# Side-chain substitutions in a nanobody modelled against a DUF6438 domain

The target, a DUF6438 domain-containing protein from Allomuricauda flava, posed a problem of mixed chemistry. Its site combined strands rich in lysine and arginine with loops bearing proline, leucine and glycine, so a binder had to accommodate charged and nonpolar surfaces side by side. All structures and effects reported here came from computational prediction, and none was measured.

Target sequence: MIMTLVLFSCRTNEKVMGQEMANETLVSYSKGPCLGGRCPVYRLEVYVNGTYYLKKSKGAYSQRELEGKLSDDELKVLNQVLASIPSEVAPFKRIRDVPVTGLTYQGKKHRYHASRIEGPLHTINSRMEELVSTIHAR

Starting nanobody sequence: QVQLVESGGGLVQAGGSLRLSCAASGSLSSIFSIGWYRQAPGKERELVAAIAVEDGDTYYADSVKGRFTISRDNAKNTVYLQMNSLKPEDTAVYYCAASDQEDVRHYWGQGTQVTVSS

A model of the two together, with the target as the first chain:
């Protein structure tokens, strides 16, 4: 077991592979603005290795930036929930004065209003909101 | 990137009028709104008025409703703030700002001074 991995180091470029796998985006989640500027505006990026970056508006021109790493359980649940995402991106019709939520997974961007979704997308959206709340409380 | 250039500030008597202009250029396709913030000495920067790029919907702070009008010339990518019935309390540096649809940051102009004398 252990010696087999050592034997592959020169052939597989394990050092390069390890670096290349770091920080690939798993999911991106965003809440867009509203015209009066009182809506929460943030963007959460979660990477394949479970690290994350949360950028959140703090007033008109300042931001709170948080980073860290999801627990193994949090990352596992997130991956399970994301696997249920619809394979096709549904048409999106913007409703005036309602903020737009964005969710990007596997290069496909879903745009929606959080109050108007059902099924798997609703479940994913709820998980993402919970993650943001948990990260912010840390 | 987005560049914003303000003009039209100056000194005016109370009760007077000024028209501010904000010329926008660059990559505008992702911009949600363009608007005006102001900052008086010792106070926080506050949103005064904004116009949505896609549908032209407008927002005004209560302190300026009925006195200020925001408008947009789509052909020139220019946003205007018509400021009527000016009061000494309107004295501030006025900043044009653009809000992105999906990014938390605003793009900011350099600001233009408005001074309303009593």
């Amino acid at each position: 077991m252990i010696m087999t991995l050592v034997l592959f180091s020169c052939r597989t470029n394990e050092k390069v592979m390890g670096q290349e796998m770091a920080n690939e985006t798993l999911v991106s989640y965003s809440k867009g603005p509203c015209l009066g500027g009182r809506c929460p505006v943030y963007r959460l990026e979660v990477y394949v290795n479970g690290t994350y970056y949360l950028k959140k508006s703090k007033g008109a021109y300042s931001q709170r930036e948080l980073e860290g790493k999801l627990s193994d359980d949090e990352l596992k649940v997130l991956n399970q929930v994301l696997a249920s995402i619809p394979s096709e991106v549904a048409p999106f019709k913007r409703i005036r004065d309602v903020p737009v939520t964005g969710l990007t997974y596997q290069g496909k961007k879903h745009r929606y209003h959080a109050s108007r979704i059902e099924g798997p997308l609703h479940t994913i959206n709820s998980r993402m909101e919970e993650l943001v709340s948990t990260i912010h409380a840390r | 990137q987005v560049q914003l250039v303000e003009s039209g500030g100056g000194l005016v008597q109370a009760g007077g009028s000024l028209r501010l202009s904000c010329a926008a250029s660059g990559s505008l396709s992702s911009i949600f709104s363009i608007g005006w913030y102001r900052q008086a000495p010792g106070k926080e920067r506050e949103l005064v008025a904004a116009i949505a790029v896609e549908d032209g919907d407008t927002y005004y702070a209560d302190s300026v409703k009925g006195r200020f009008t925001i408008s947009r010339d789509n052909a020139k990518n220019t946003v205007y703030l018509q400021m009527n019935s000016l009061k000494p309390e309107d004295t501030a540096v006025y900043y044009c700002a653009a809000s992105d649809q999906e990014d938390v940051r605003h793009y900011w102009g350099q600001g233009t001074q408005v001074t309303v004398s009593s």

Residues were numbered sequentially along each chain, without an antibody numbering scheme. Each mutant was made from, and compared with, the best design so far, called the template. All substitutions were in the binder, and target residues are identified as such.

Mutant 1 combined S33→I in CDR1 with D103→M in CDR3. S33 had only grazed target L35, and D103 had made marginal contact with target V41 and K55. With this pair, the binder was predicted to bind the target less readily. No reliable pose emerged, so neither larger side chain could be assessed separately, and the starting design remained the template.

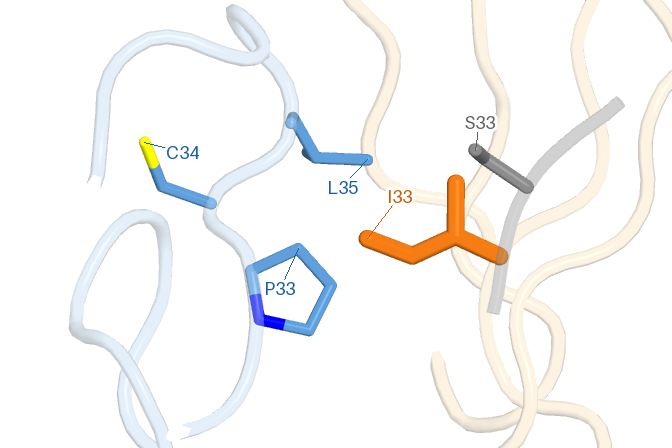
S33→I near target P33, C34 and L35, with the old side chain gray, the new one orange and target residues blue, as in all close-ups. The close-ups each come from a single predicted structure, whose polar contacts are dashed; only those that persist from model to model count as bonds in the text.

Mutant 2 carried D100→E and D103→L, both in CDR3. D100 had lain at the edge of target P33, and D103 at the edge of target V41 and K55. The prediction favored this pair for binding, and it became the template. E100 remained peripheral, whereas L103 rested against target R43. Binder V104 gained a backbone hydrogen bond to target Q63, and binder H106 met target A60. Leucine may have suited the aliphatic stem of the arginine, although the two substitutions were not separated.

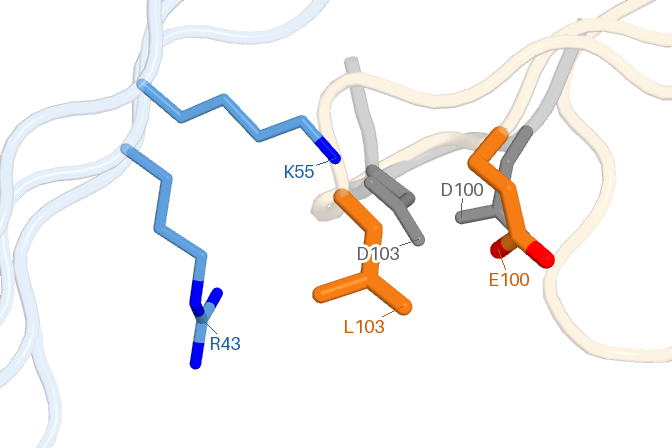
D103→L and D100→E, with target R43 and K55.

Mutant 3 introduced D55→R in CDR2, where D55 had formed a backbone hydrogen bond to target R96. Its modelled binding regressed from that of the template, which was retained. R55 only brushed target R94 and R96. Binder D57 lost contact with target L35 and moved away from target D97, while binder E102 gained a salt bridge to target R111. A positive charge beside two target arginines was probably unfavorable.

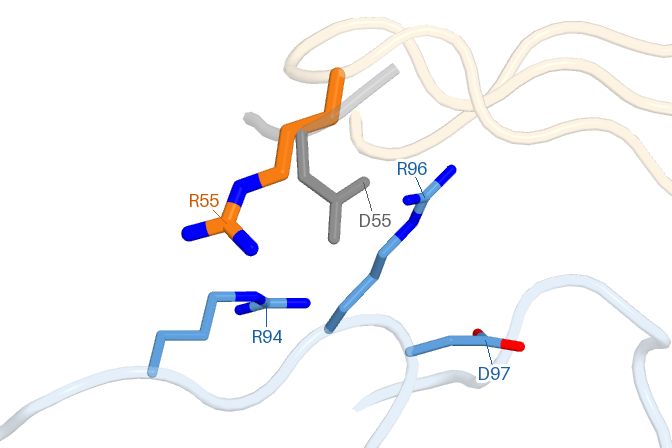
D55→R, with target R94, R96 and D97.

Mutant 4 contained E102→Q in CDR3. E102 had made a salt bridge to target K109 and a backbone hydrogen bond to target R43. With the template as baseline, the substitution sharply lowered predicted affinity and was discarded. The complex could not be modelled with confidence. Glutamine preserves the size of glutamate but removes its charge, which suggested that this basic patch called for an anion.

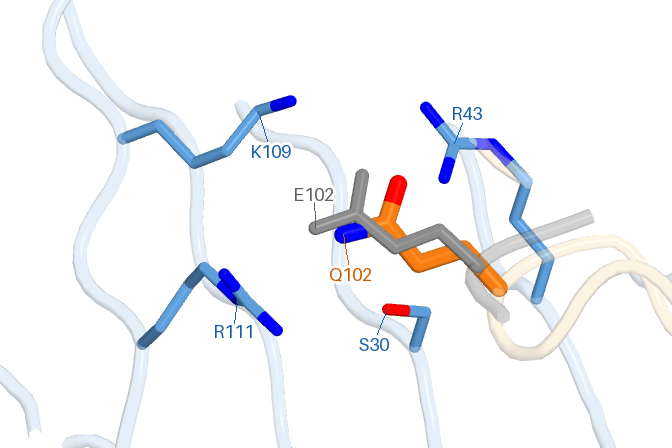
E102→Q overlaid on the template's pose, with target S30, R43, K109 and R111.

Mutant 5 combined F32→S in CDR1, D55→W in CDR2 and Q101→N in CDR3. F32 had covered target P33, C34, L35 and R94, and D55 had hydrogen-bonded through its backbone to target R96. Q101 had lightly touched target G32, P33, R94, V100 and R111. The binder was now expected to bind far less readily, and the template was unchanged. No dependable pose was obtained. Removal of the broad aromatic contact was a plausible cause, but the other substitutions could also have contributed.

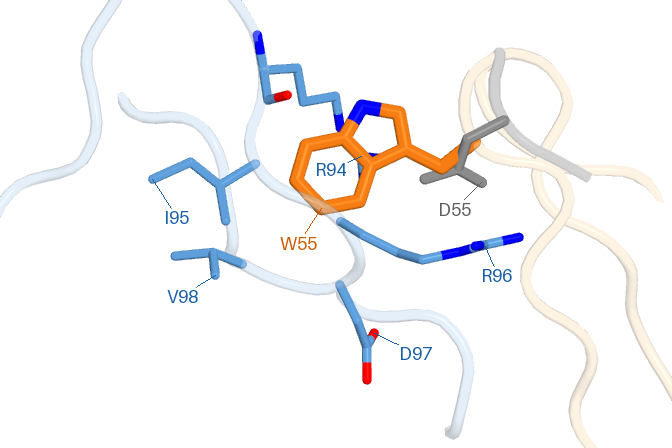
D55→W overlaid on the template's pose, with target R94, R96 and D97.

Mutant 6 introduced L103→K at the CDR3 residue that had rested against target R43. The prediction counted heavily against its binding, and leucine was kept. The model gave no trustworthy placement. Lysine would have brought a positive charge next to the target arginine, so repulsion was a likely explanation.

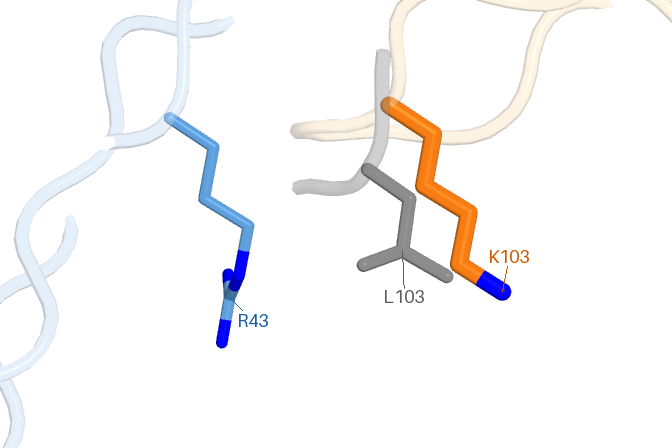
L103→K overlaid on the template's pose, with target R43.

Mutant 7 carried S99→V in CDR3, where serine had scarcely reached target P33. Computed binding improved on the template, and the substitution was carried forward. V99 settled against the proline ring. Binder E102 gained a salt bridge to target R111, while binder V104 lost its backbone hydrogen bond to target Q63. The branched, nonpolar side chain probably matched the proline surface better than a small hydroxyl-bearing one had.

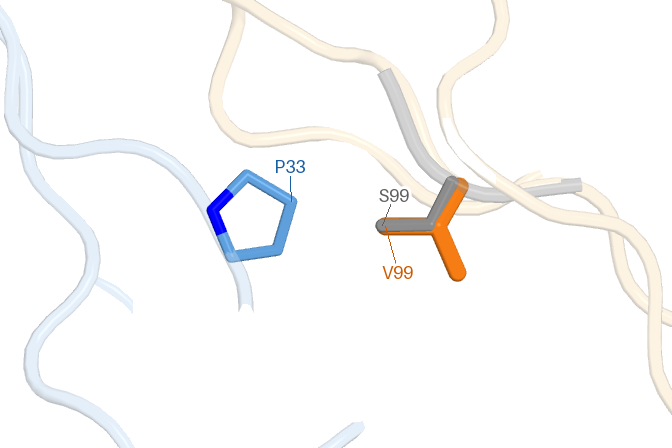
S99→V, with target P33.

Mutant 8 combined S33→T in CDR1 with A50→R and Y59→K in CDR2. S33 and A50 had skirted target L35, while Y59 had lain against target L35 and G36. Relative to the template, the set greatly reduced predicted affinity and was dropped. The pose was too uncertain to interpret. Placing long cationic side chains around a leucine, while removing an aromatic ring, may have spoiled a nonpolar contact, though no substitution was isolated.

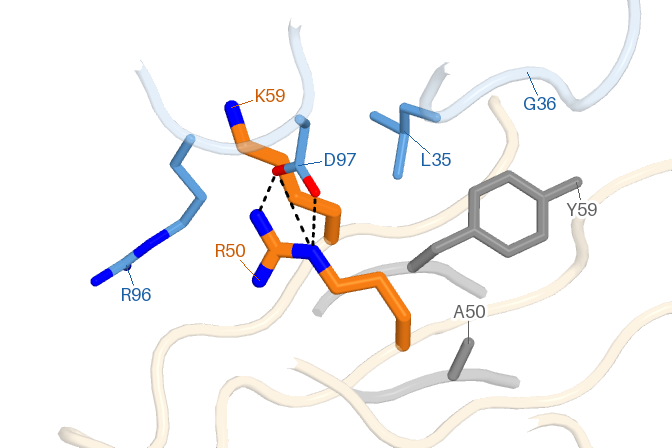
A50→R and Y59→K, with target L35, G36, R96 and D97.

Mutant 9 paired F32→H with E100→Y. F32 had contacted target P33, C34, L35 and R94, and E100 had grazed target P33. The mutant was predicted to bind much less readily and was not retained. H32 kept the contacts with target P33 to L35 but not R94, and Y100 stayed peripheral. Binder E54 and Q101 reached target R94 and V100, respectively. However, binder E102 lost its salt bridge to target R111, and binder V104 lost a backbone hydrogen bond to target K55. The smaller, more polar ring may have fitted poorly, but an effect of the tyrosine could not be excluded.

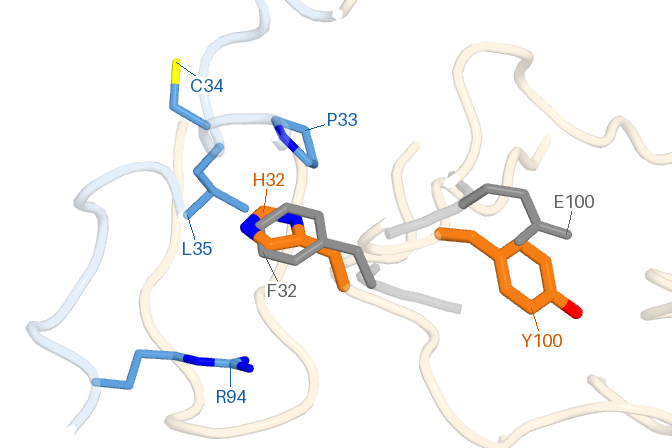
F32→H and E100→Y, with target P33, C34, L35 and R94.

Mutant 10 carried F32→L and D55→L. In this template, F32 had spanned target P33 to L35 and R94, while D55 had only approached target R94. The model strongly disfavored the pair for binding, and the template stood. L32 retained only target P33. L55 lay against target R94 and R96 and made a backbone hydrogen bond to the latter, and the backbone hydrogen bond of binder V104 shifted from target K55 to Q63. The new contacts apparently did not compensate for the loss of the ring, the acid, or both.

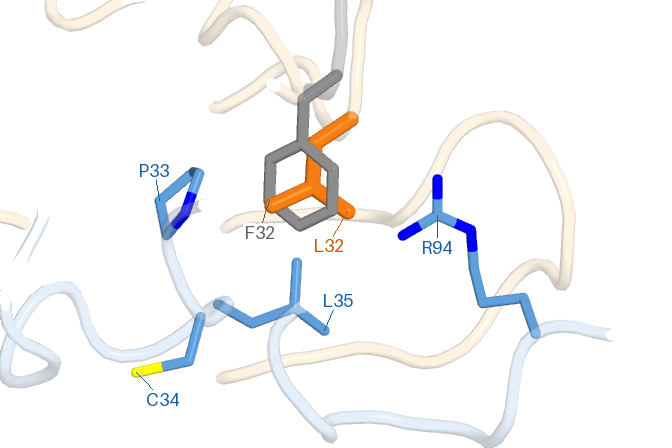
F32→L, with target P33, C34, L35 and R94.

Mutant 11 combined D57→K in CDR2 with E100→Y. D57 had contacted target L35 and R96, close to the like charge of target D97, and E100 had been marginal to target P33. Modelled binding fell far below that of the template, and both substitutions were dropped. K57 contacted target L35 and D97 but left R96, and Y100 again made little contact. Binder F32 lost target R94, and binder V104 gained target K56 but lost its backbone hydrogen bond to target K55. Pairing with the arginine may have mattered more than avoiding the aspartate, although Y100, shared with mutant 9, remained a possible cause.

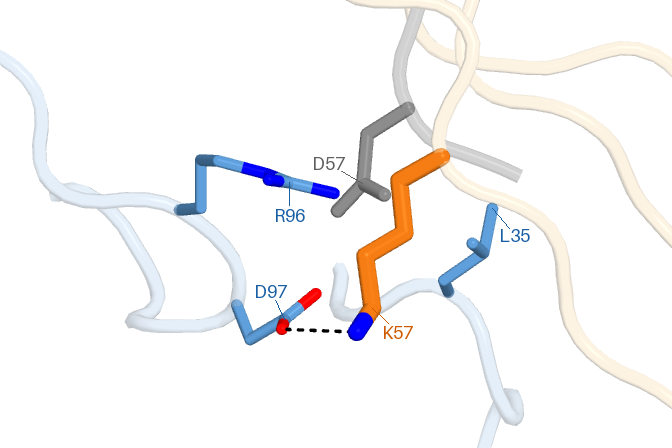
D57→K, with target L35, R96 and D97.

Mutant 12 carried F32→L, D55→L and, in CDR2, I51→Y. F32 had covered target P33 to L35 and R94, while I51 and D55 had brushed target L35 and R94, respectively. Against the template baseline, predicted affinity dropped steeply, and none was kept. No credible pose was found. The added tyrosine thus failed to rescue the substitutions of mutant 10.

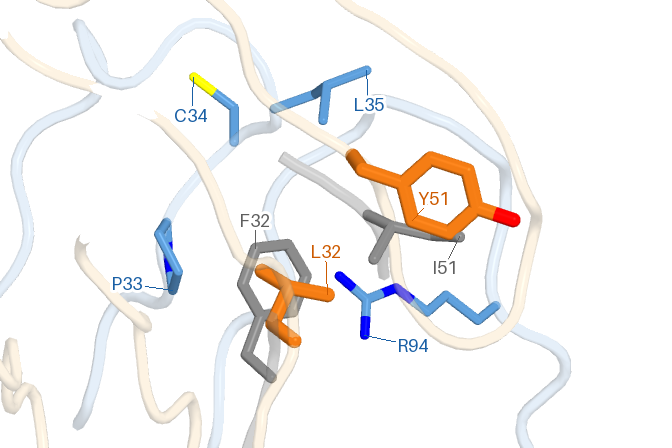
F32→L and I51→Y, with target P33, C34, L35 and R94.

Mutant 13 introduced V104→G in CDR3. V104 had nestled against target V41, Y42, K55 and S57, with a backbone hydrogen bond to target K55. The binder was now expected to bind far less readily, so valine was retained. G104 kept only slight contact with target V41. Binder L103 reached target K55 and made a backbone hydrogen bond to target S57, but binder Y37 lost target A60 and binder E102 lost its salt bridge to target R111. Glycine probably left the strand surface uncovered and loosened the loop.

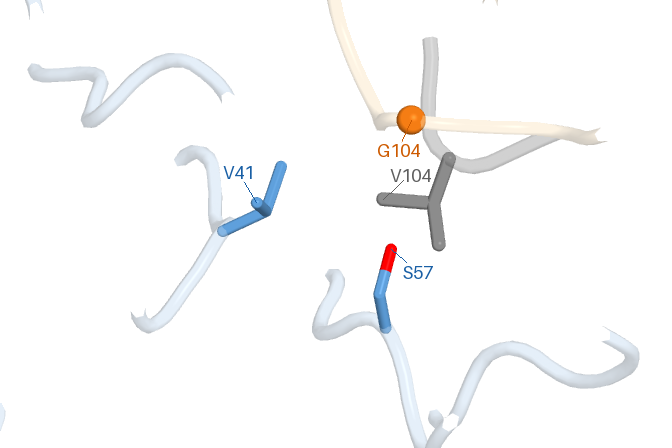
V104→G, with target V41 and S57 and the old binder overlaid on the new pose.

Mutant 14 combined E102→D, R105→K and H106→W in CDR3. E102 had formed salt bridges with target R43, K109 and R111, R105 had made no consistent target contact, and H106 had lain against target A60. The prediction favored this set for binding, and it became the template. D102 kept the salt bridges to target K109 and R111, made a backbone hydrogen bond to target R43 in place of the salt bridge, and hydrogen-bonded to target S30. K105 remained uninvolved, while W106 extended across target S57, G59 and A60. The shorter acid, the broader ring, or both could have accounted for the gain.

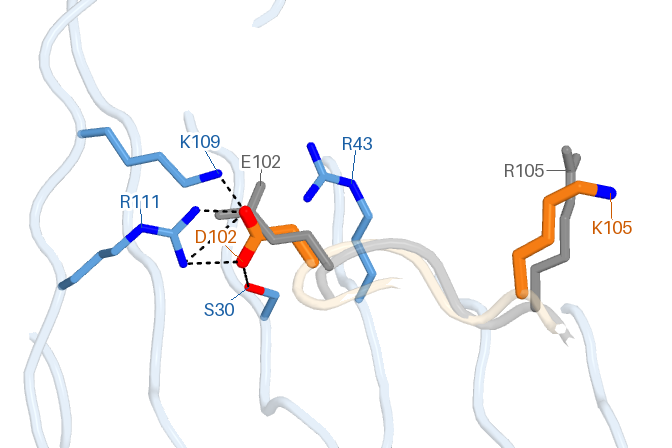
E102→D and R105→K, with target S30, R43, K109 and R111.

Mutant 15 carried Y59→F, D102→Y and V104→N. Y59 had contacted target L35 and G36, and D102 had engaged target S30, R43, K109 and R111. V104 had lain against target V41, Y42, K55, S57 and Q63. Computed binding regressed severely, and the template was kept. The binder could not be placed reliably. Loss of the anion and of the nonpolar valine was consistent with mutants 4 and 13, while the effect of removing the Y59 hydroxyl remained unresolved.

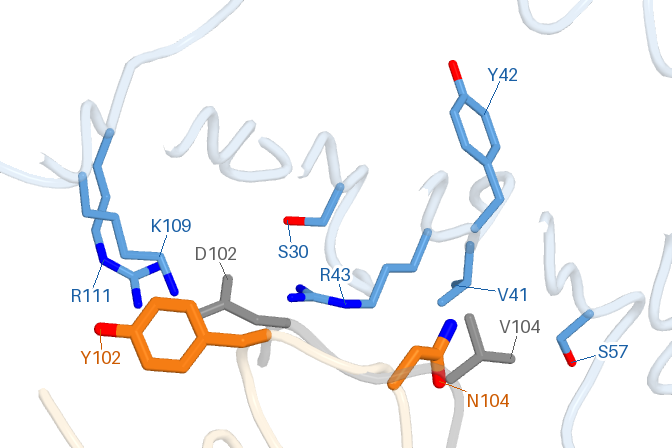
V104→N and D102→Y overlaid on the template's pose, with target S30, V41, Y42, R43, S57, K109 and R111.

The best design overall was mutant 14, which had a confidently modelled interface and was predicted to bind far better than the start. It carried S99→V, D100→E, E102→D, D103→L, R105→K and H106→W, all in CDR3.

Final nanobody sequence: QVQLVESGGGLVQAGGSLRLSCAASGSLSSIFSIGWYRQAPGKERELVAAIAVEDGDTYYADSVKGRFTISRDNAKNTVYLQMNSLKPEDTAVYYCAAVEQDLVKWYWGQGTQVTVSS

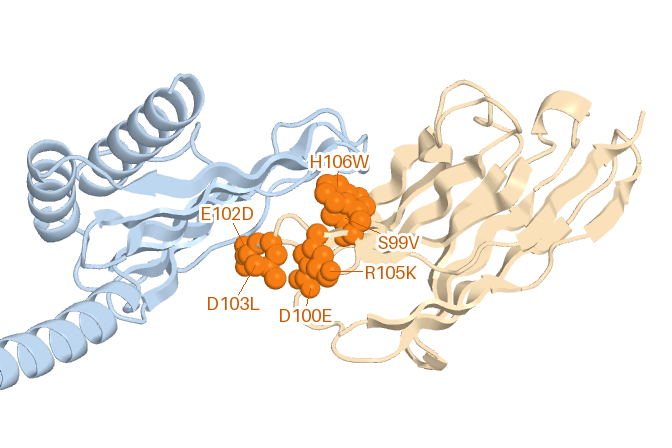
The final complex, with the target pale blue, the binder pale orange and side chains that differ from the start as orange spheres.

The predictions favored a binder that met the target's basic patches with acids and covered the neighboring surfaces with nonpolar side chains. Single substitutions gave the clearest support, in the binder, for an acid at 102 facing target K109 and R111, valine at 104 against target V41 and Y42, and valine at 99 against target P33. They also favored leucine over lysine at 103 beside target R43, and aspartate over arginine at 55 near target R94 and R96.

Combined substitutions gave less direct support for binder F32 and Y59 around the target loop from P33 to G36, binder D57 beside target R96, and binder W106 over target S57, G59 and A60. Binder framework residues Y37, R45, L47 and W108 also contacted the target but were not varied. The predictions argued against placing cations beside the target's arginines, neutralizing binder position 102, removing the side chain at 104 and, less certainly, replacing the phenylalanine at 32.